Target, a STAS domain-containing protein from Planctomycetaceae: MYSCNKQGAISIIEGTDALALDYLEEIGGLFDECLNSGQPKIVFSFKNTPLVDSAGLEWLLDALEKCLISGGNLKLAAPNPLCEDILRITGFLSRFEVYPDTLSAVGSYTR

Starting nanobody (numbered sequentially along the chain): EVQLVESGGGVVQPGGSLRLSCVASRIIFSKRVFAWYRQTPGNQRDWLATISPGGYTAYADSVKGRFTVSRDNAKNTVYLQMNSLRPEDTALYYCRDWLNGYWGQGTLVTVSS

Modelled complex:
């Protein structure tokens, strides 16, 4: 299950399910609501996300592109060691801003 | 191109243990993520466990505490240690190159008295 919470202009997407094929429709729907006219400021929090598969990784790249085209960004927060290792070996740590916790990622938009 | 070969399946009594092996070839094993799945007749393959290059793991709730995934990079081998086996663990067990989608051919585990 995923949800989106707002802190000012910043949207935080997080959930307890894997970032994986079976959940991408739900996640995509939440993301689309955050992707408004203007400059989207989105954080995807891995705080309670146990795992990511190749479909989830591809979704992150597509979502980042959508944010960047609109002058915004998509930042990642709080990956557990398994997810971080997956992000590392796939080169995602060089493509995204990744923060150790959700508050740090949110704070990066106000600096 | 990737070759994954599972072994170690067999017949075991309830409460018993087995260790499955998956030998991988034609890849840089130390950089790959592997998973174990199982399949019963007429059903989809069920995810059981995943292990990253750094040795970090995740497990399905149905096997937490009973199954342990591990890897030996020197032997290009992934293991599944299965303890406290139950009749419902009877299945064909597959290893998978997680991010690239390649499957082994499977090894049969039968738990019966």

All structures and outcomes here came from computational prediction, and none was measured in a lab.

## Trial 1: G54->S and L99->R

In the binder's CDR2, G54 made a backbone hydrogen bond to target D85, while L99 in CDR3 lay against target D53, S54 and I86. With G54->S and L99->R, the variant was expected to be a much weaker binder than its parent, the starting design. It could not be placed reliably on the target. A long, charged arginine may have been a poor match for the partly nonpolar site around target I86, though either substitution could have been responsible.

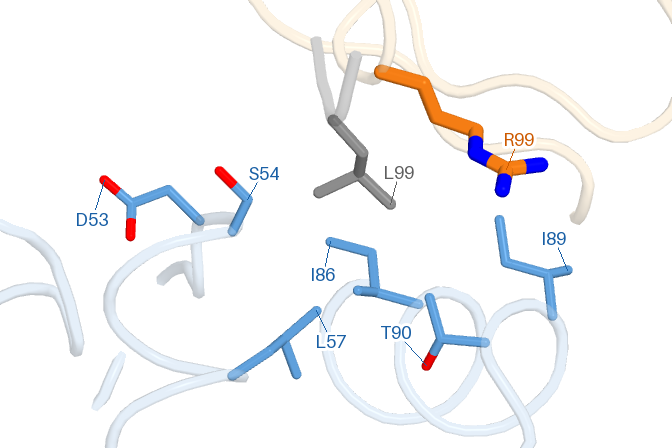
L99->R overlaid on the parent's pose near target D53, S54 and I86, with the old side chain gray, the new one orange and target residues blue. Only one of the repeated predictions is pictured each time, with dashes for its possible hydrogen bonds; some don't hold up in repeat predictions, and the text doesn't count them.

## Trial 2: P53->S and T57->R

Both substitutions fell in CDR2, where P53 rested on target I89 and T57 only grazed target L82. The modelled interaction got far weaker, and no dependable binding arrangement emerged. Serine would have given up proline's rigidity and nonpolar surface, and arginine would have brought a charge near a target leucine. The two effects could not be separated.

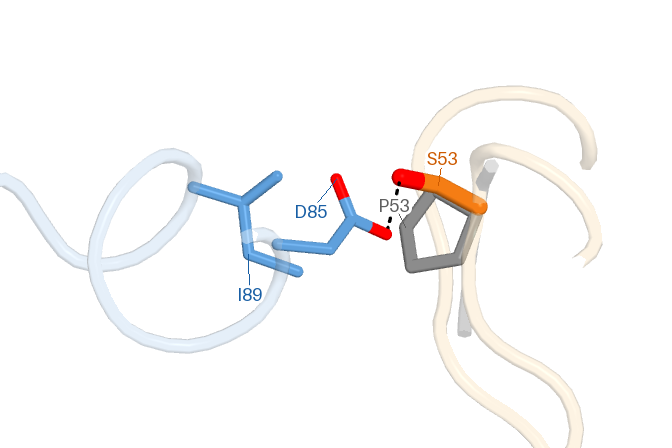
P53->S beside target D85 and I89.

## Trial 3: G55->A

G55->A added a methyl group to a CDR2 residue that only brushed target D85. It was predicted to boost binding, and the variant became the parent. A55 had no consistent contact with the target, so contacts did not explain the gain. Alanine allows fewer backbone conformations than glycine and may have steadied the loop.

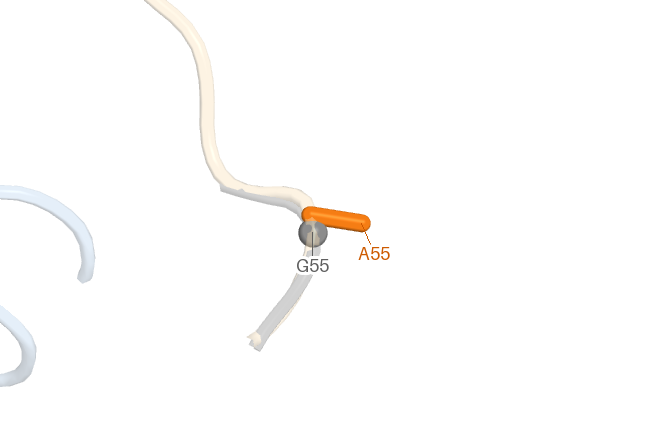
G55->A, with no target residue near enough to be drawn.

## Trial 4: T50->V and S52->K

In CDR2, T50 sat against target L51, and S52 both touched and hydrogen-bonded to target D85. T50->V with S52->K was expected to reduce affinity sharply, and the model found no convincing complex. Valine is about the size of threonine but lacks its hydroxyl, whereas lysine is much longer than serine. Crowding at binder position 52 was therefore plausible, although the pair did not establish it.

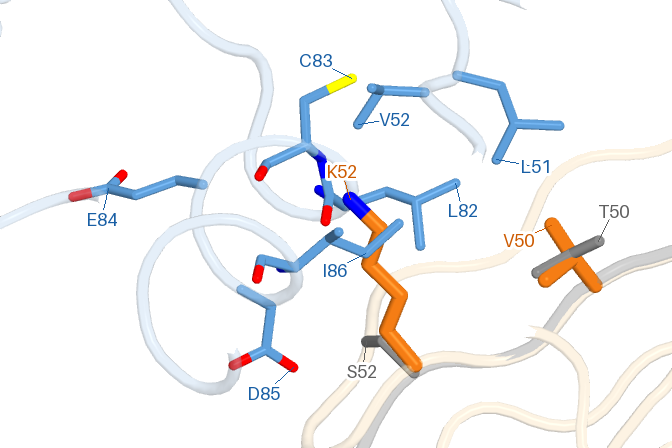
T50->V and S52->K overlaid on the parent's pose, near target L51, L82 and D85.

## Trial 5: G54->R and W98->Y

The binder's G54 met target D85 through its backbone. In CDR3, W98 lay against target L51 and D53 and hydrogen-bonded to the backbone of target V52. With G54->R and W98->Y, the modelled interaction got stronger, and both were carried forward.

R54 kept the backbone bond, added a salt bridge to target D85 and lay along target D85 and R88, despite sharing the latter's positive charge. Y98 touched target L51, V52 and D53 but lacked tryptophan's hydrogen bond. Broader contact with the target helix or a better-fitting ring could have helped, and neither substitution could be credited alone.

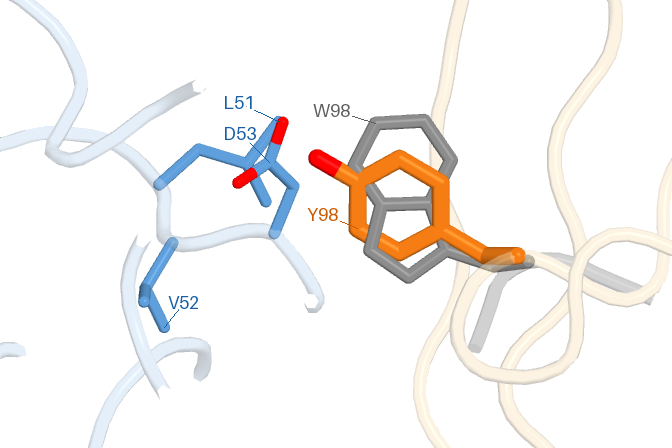
W98->Y against target L51, V52 and D53.

## Trial 6: P53->L

P53->L put a larger, more flexible nonpolar residue where the CDR2 proline met target I89. The variant was expected to be a weaker binder and was set aside.

L53 touched both target D85 and I89. Binder Y98 gained a hydrogen bond to the backbone of target V52, and binder L99 reached target I89. However, binder R54 lost its backbone bond to target D85 and its packing against target R88, and L99 lost touch with target S54. Proline probably held the loop in a shape that suited its neighbors.

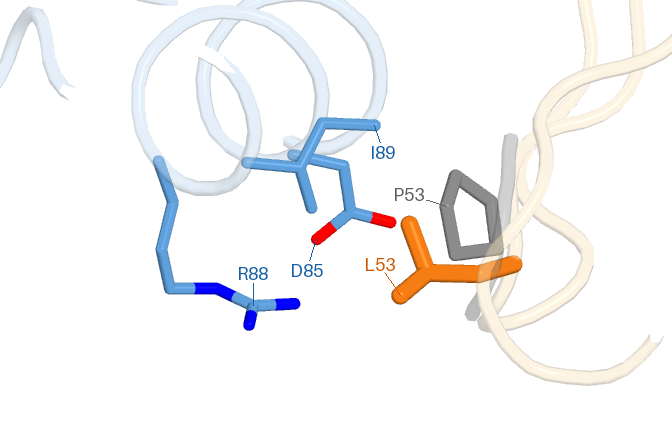
P53->L near target D85, R88 and I89.

## Trial 7: P53->H and R54->D

Binder P53 contacted target I89, and R54 engaged target D85 and R88, including the salt bridge to D85. Together, P53->H and R54->D were predicted to diminish binding greatly, leaving the nanobody's placement uncertain. Aspartate would have put a negative charge beside target D85, and histidine removed the proline whose replacement had already been unfavorable. Either could have accounted for the loss.

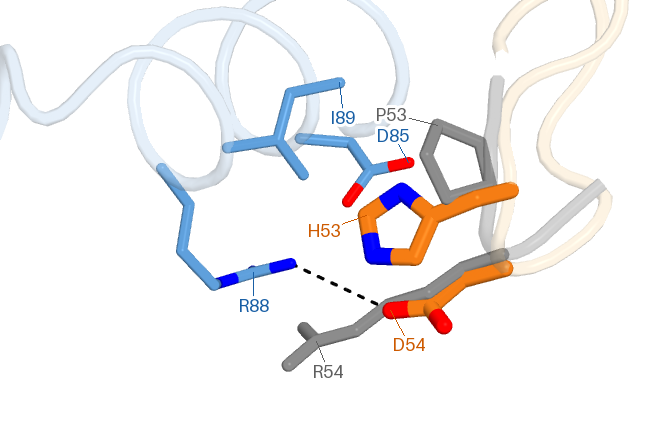
P53->H and R54->D near target D85, R88 and I89.

## Trial 8: R54->K

R54->K exchanged one long, positive side chain for another at the binder position that contacted target D85 and R88. Predicted binding was essentially unchanged, and the parent kept its arginine. K54 preserved the backbone bond to target D85 and the packing against target D85 and R88, but made no salt bridge. This suggested that the salt bridge itself contributed little.

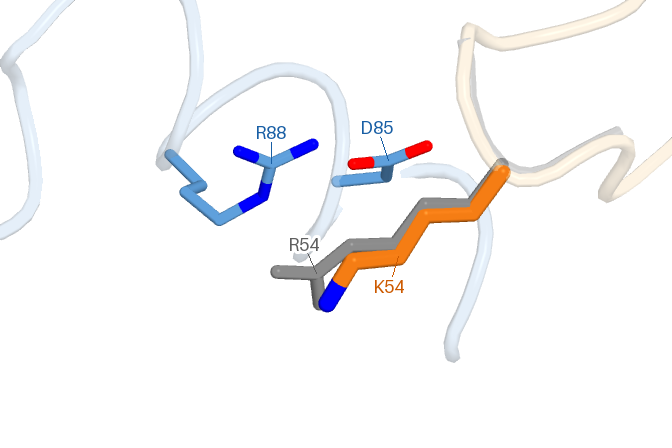
R54->K alongside target D85 and R88.

## Trial 9: Y56->M and Y98->N

Two binder rings were replaced: Y56 in CDR2 covered target P81, L82 and D85, and Y98 covered target L51, V52 and D53. The modelled interaction became much weaker, with no trustworthy structure for the complex. Neither flexible methionine nor small, polar asparagine offers a broad, flat face, so packing may have suffered at either site or both.

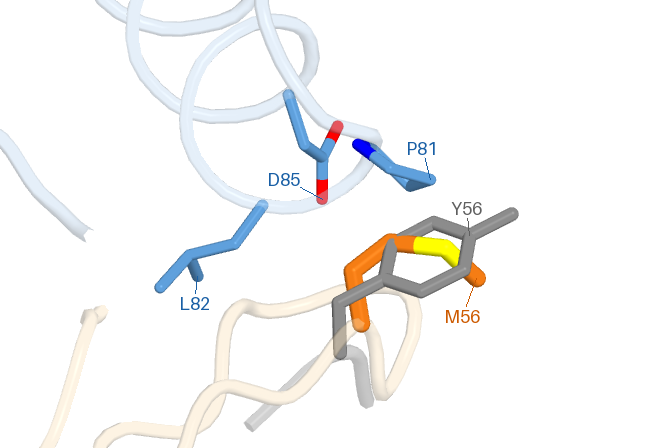
Y56->M near target P81, L82 and D85.

## Trial 10: T50->R

T50->R lengthened and charged a compact binder residue that touched target L51. This was expected to reduce affinity severely, and the model could not settle on a bound position. Arginine was probably too large and too polar for the space next to that leucine.

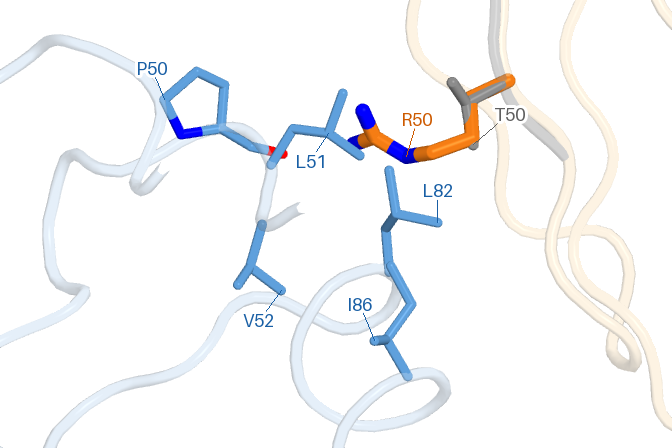
T50->R overlaid on the parent's pose, near target P50, L51, V52, L82 and I86.

## Trial 11: P53->F and L99->Y

Aromatic rings replaced binder P53, which met target I89, and binder L99, which met target D53, S54 and I86. The result was expected to be a far weaker binder, and its docking was unreliable. Both new side chains may have been too bulky, and loss of the proline could also have reshaped CDR2. Their separate contributions remained unknown.

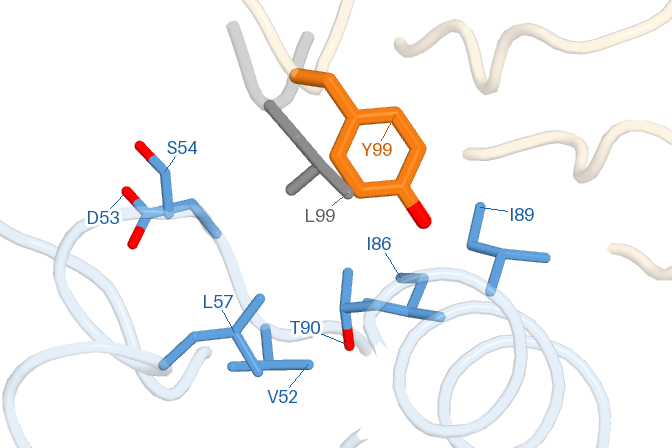
L99->Y among target D53, S54, L57, I86 and I89.

## Trial 12: L99->N

L99->N placed a polar side chain of similar size where the binder's leucine touched target D53, S54 and I86. By itself, it was predicted to diminish binding substantially, and no well-defined complex remained. The likely cause was loss of nonpolar contact with target I86. A need for a medium-sized hydrophobic residue would also fit the earlier variants with arginine or tyrosine here.

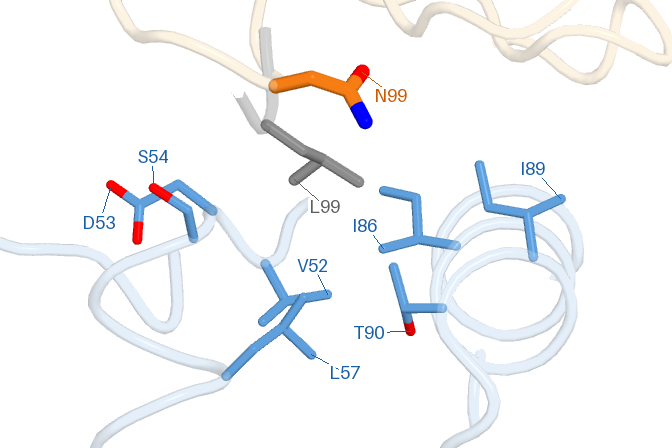
L99->N among target D53, S54, L57, I86 and I89.

## Trial 13: S52->E and Y56->W

Binder S52 hydrogen-bonded to target D85, and Y56 lay across target P81, L82 and D85. With S52->E and Y56->W, the modelled interaction got far weaker and the binding geometry became doubtful. Glutamate could have been repelled by target D85, and tryptophan could have crowded the same stretch of helix. The trial did not distinguish these explanations.

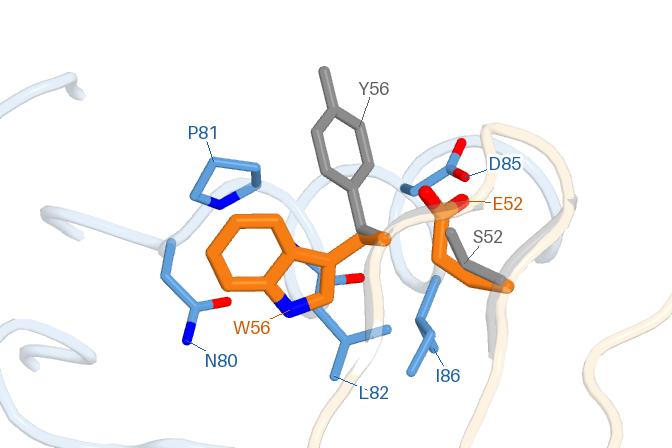
S52->E and Y56->W overlaid on the parent's pose, near target P81, L82 and D85.

## Trial 14: S52->D

S52->D exchanged the binder hydroxyl that bonded to target D85 for a short acidic side chain. It was expected to reduce affinity by a wide margin.

D52 touched target L82 and D85, but the hydrogen bond was gone and two negative charges now sat close together. Binder R54 lost its backbone bond to target D85 and its packing against target R88, and binder L99 lost contact with target S54. Binder Y98 did gain a hydrogen bond to the backbone of target V52. Repulsion and the missing hydroxyl probably unsettled CDR2.

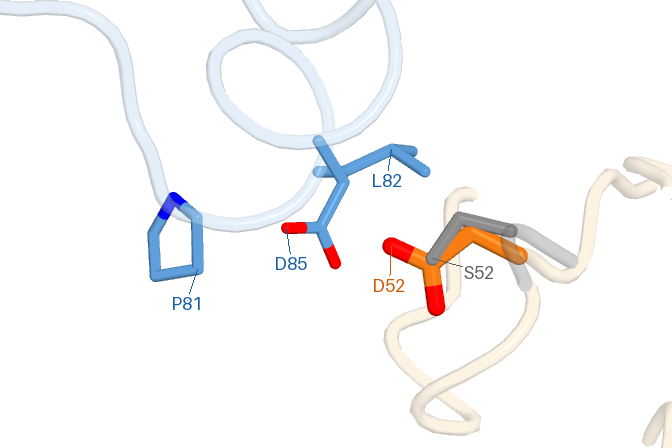
S52->D near target P81, L82 and D85.

## Trial 15: I28->D and K31->Q

These substitutions were in CDR1, where I28 had no lasting target contact and K31 lightly touched target I89. The pair was expected to enhance affinity, and this variant became the parent.

D28 also made no lasting contact, and Q31 only skimmed target R88 and I89, so contacts offered little explanation. Both substitutions made CDR1 less positive, which may have suited the nearby target R88, but neither was tested alone.

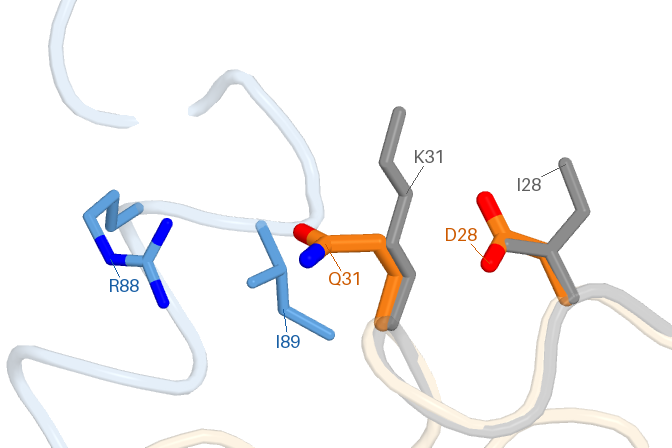
I28->D and K31->Q, with target R88 and I89.

## Trial 16: S52->R

S52->R put a positive side chain in place of the binder serine that hydrogen-bonded to target D85. The variant was expected to be a much weaker binder, and the model gave it no credible placement. An opposite charge was evidently not enough, probably because arginine did not fit. Together with the lysine, glutamate and aspartate variants, this pointed to a tight site suited to a small, neutral hydrogen-bond donor.

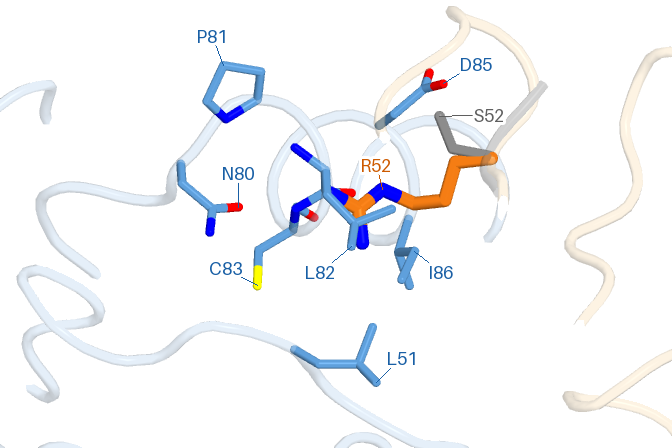
S52->R overlaid on the parent's pose, near target P81, L82, D85 and I86.

## Trial 17: V33->Y and P53->A

In CDR1, V33 made glancing contact with target I86 and I89, and in CDR2, P53 rested on target I89. V33->Y with P53->A was predicted to diminish binding heavily, leaving the complex poorly determined. Tyrosine may have overfilled the space beside the target helix, or alanine may have lost proline's hold on the loop.

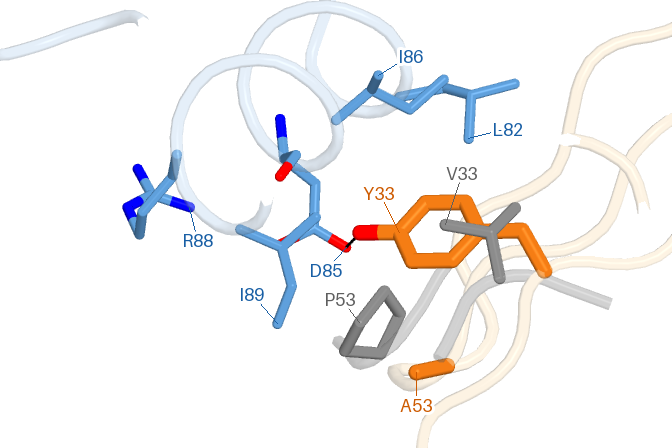
V33->Y and P53->A near target D85, I86 and I89.

## Trial 18: Y56->F and Y98->N

Binder Y56 contacted target P81, L82 and D85, while Y98 in this parent contacted target L51 and D53. After Y56->F and Y98->N, the modelled interaction was far weaker, with no clear binding mode. Phenylalanine kept the ring at binder position 56, so suspicion fell on Y98->N, which this trial shared with trial 9. A role for the hydroxyl of Y56 could not be excluded.

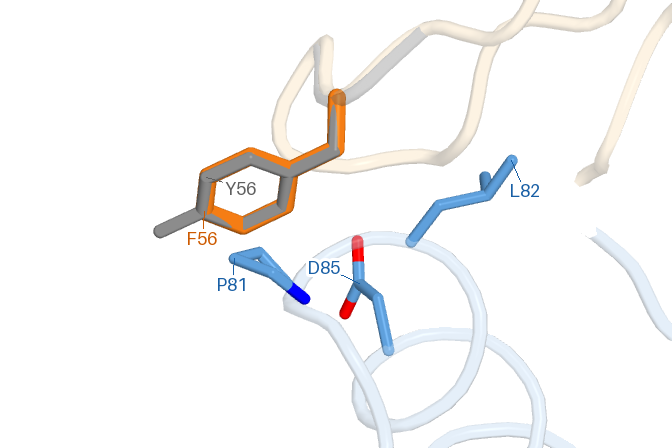
Y56->F near target P81, L82 and D85.

## Trial 19: R54->K and Y98->H

Binder R54 engaged target D85 and R88, and binder Y98 lay against target L51 and D53. Combining R54->K with Y98->H was expected to reduce affinity considerably, so the parent was retained.

K54 again kept arginine's contacts apart from the salt bridge. H98 touched target L51 and D53 and added a hydrogen bond to the backbone of target V52, while binder L99 lost contact with target S54. Since R54->K had made little difference in an earlier parent, histidine was the likelier cause. Its smaller, more polar ring may have covered target L51 less well.

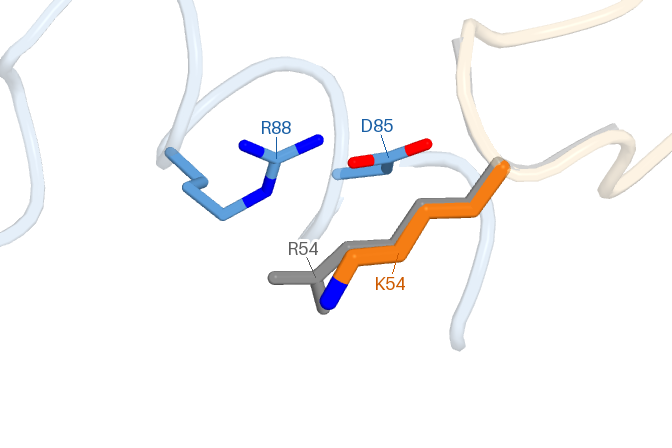
R54->K alongside target D85 and R88.

## The final design

The best design came from trial 15 and carried I28->D, K31->Q, G54->R, G55->A and W98->Y. It was expected to be a much stronger binder than the starting nanobody, and its interface was predicted with confidence.

Final sequence: EVQLVESGGGVVQPGGSLRLSCVASRIDFSQRVFAWYRQTPGNQRDWLATISPRAYTAYADSVKGRFTVSRDNAKNTVYLQMNSLRPEDTALYYCRDYLNGYWGQGTLVTVSS

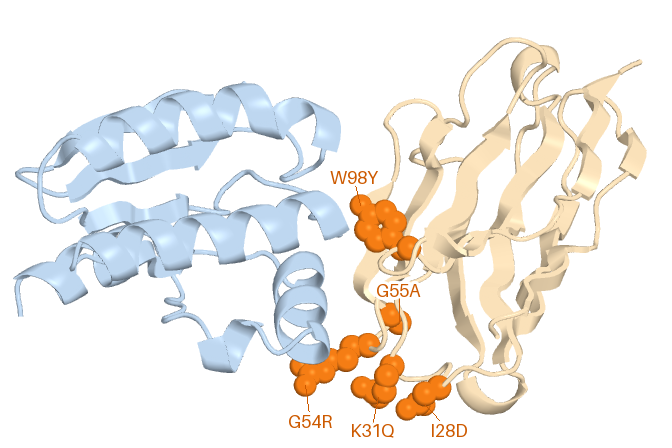
The whole final complex, with the target pale blue, the binder pale orange and side chains that differ from the start shown as orange spheres.

## What the target wants

The predictions favored a binder that covered two patches: the helical surface at target P81, L82, D85, I86, R88 and I89, and the stretch from target L51 to S54.

On the helical patch, CDR2 did best with small, neutral S52 bonding to target D85 and rigid P53 against target I89. Binder position 54 accepted arginine or lysine about equally, each lying along target D85 and R88 with the backbone bond intact. Y56 covered target P81, L82 and D85, though it was never changed alone. Away from the main contacts, the predictions preferred A55 to glycine and favored D28 and Q31 as a pair.

On the other patch, framework W47 and compact T50 met target L51. The predictions favored a large aromatic at binder position 98, with tyrosine in the best design. They also favored hydrophobic L99, which spanned the patches by touching target D53, S54 and I86.

The predictions argued against charge or bulk at binder positions 50 and 52, replacing P53, and smaller polar residues at binder positions 98 and 99. Extra contacts were no guarantee of a gain, since several variants with weaker predicted binding added a hydrogen bond to target V52 while losing contacts elsewhere.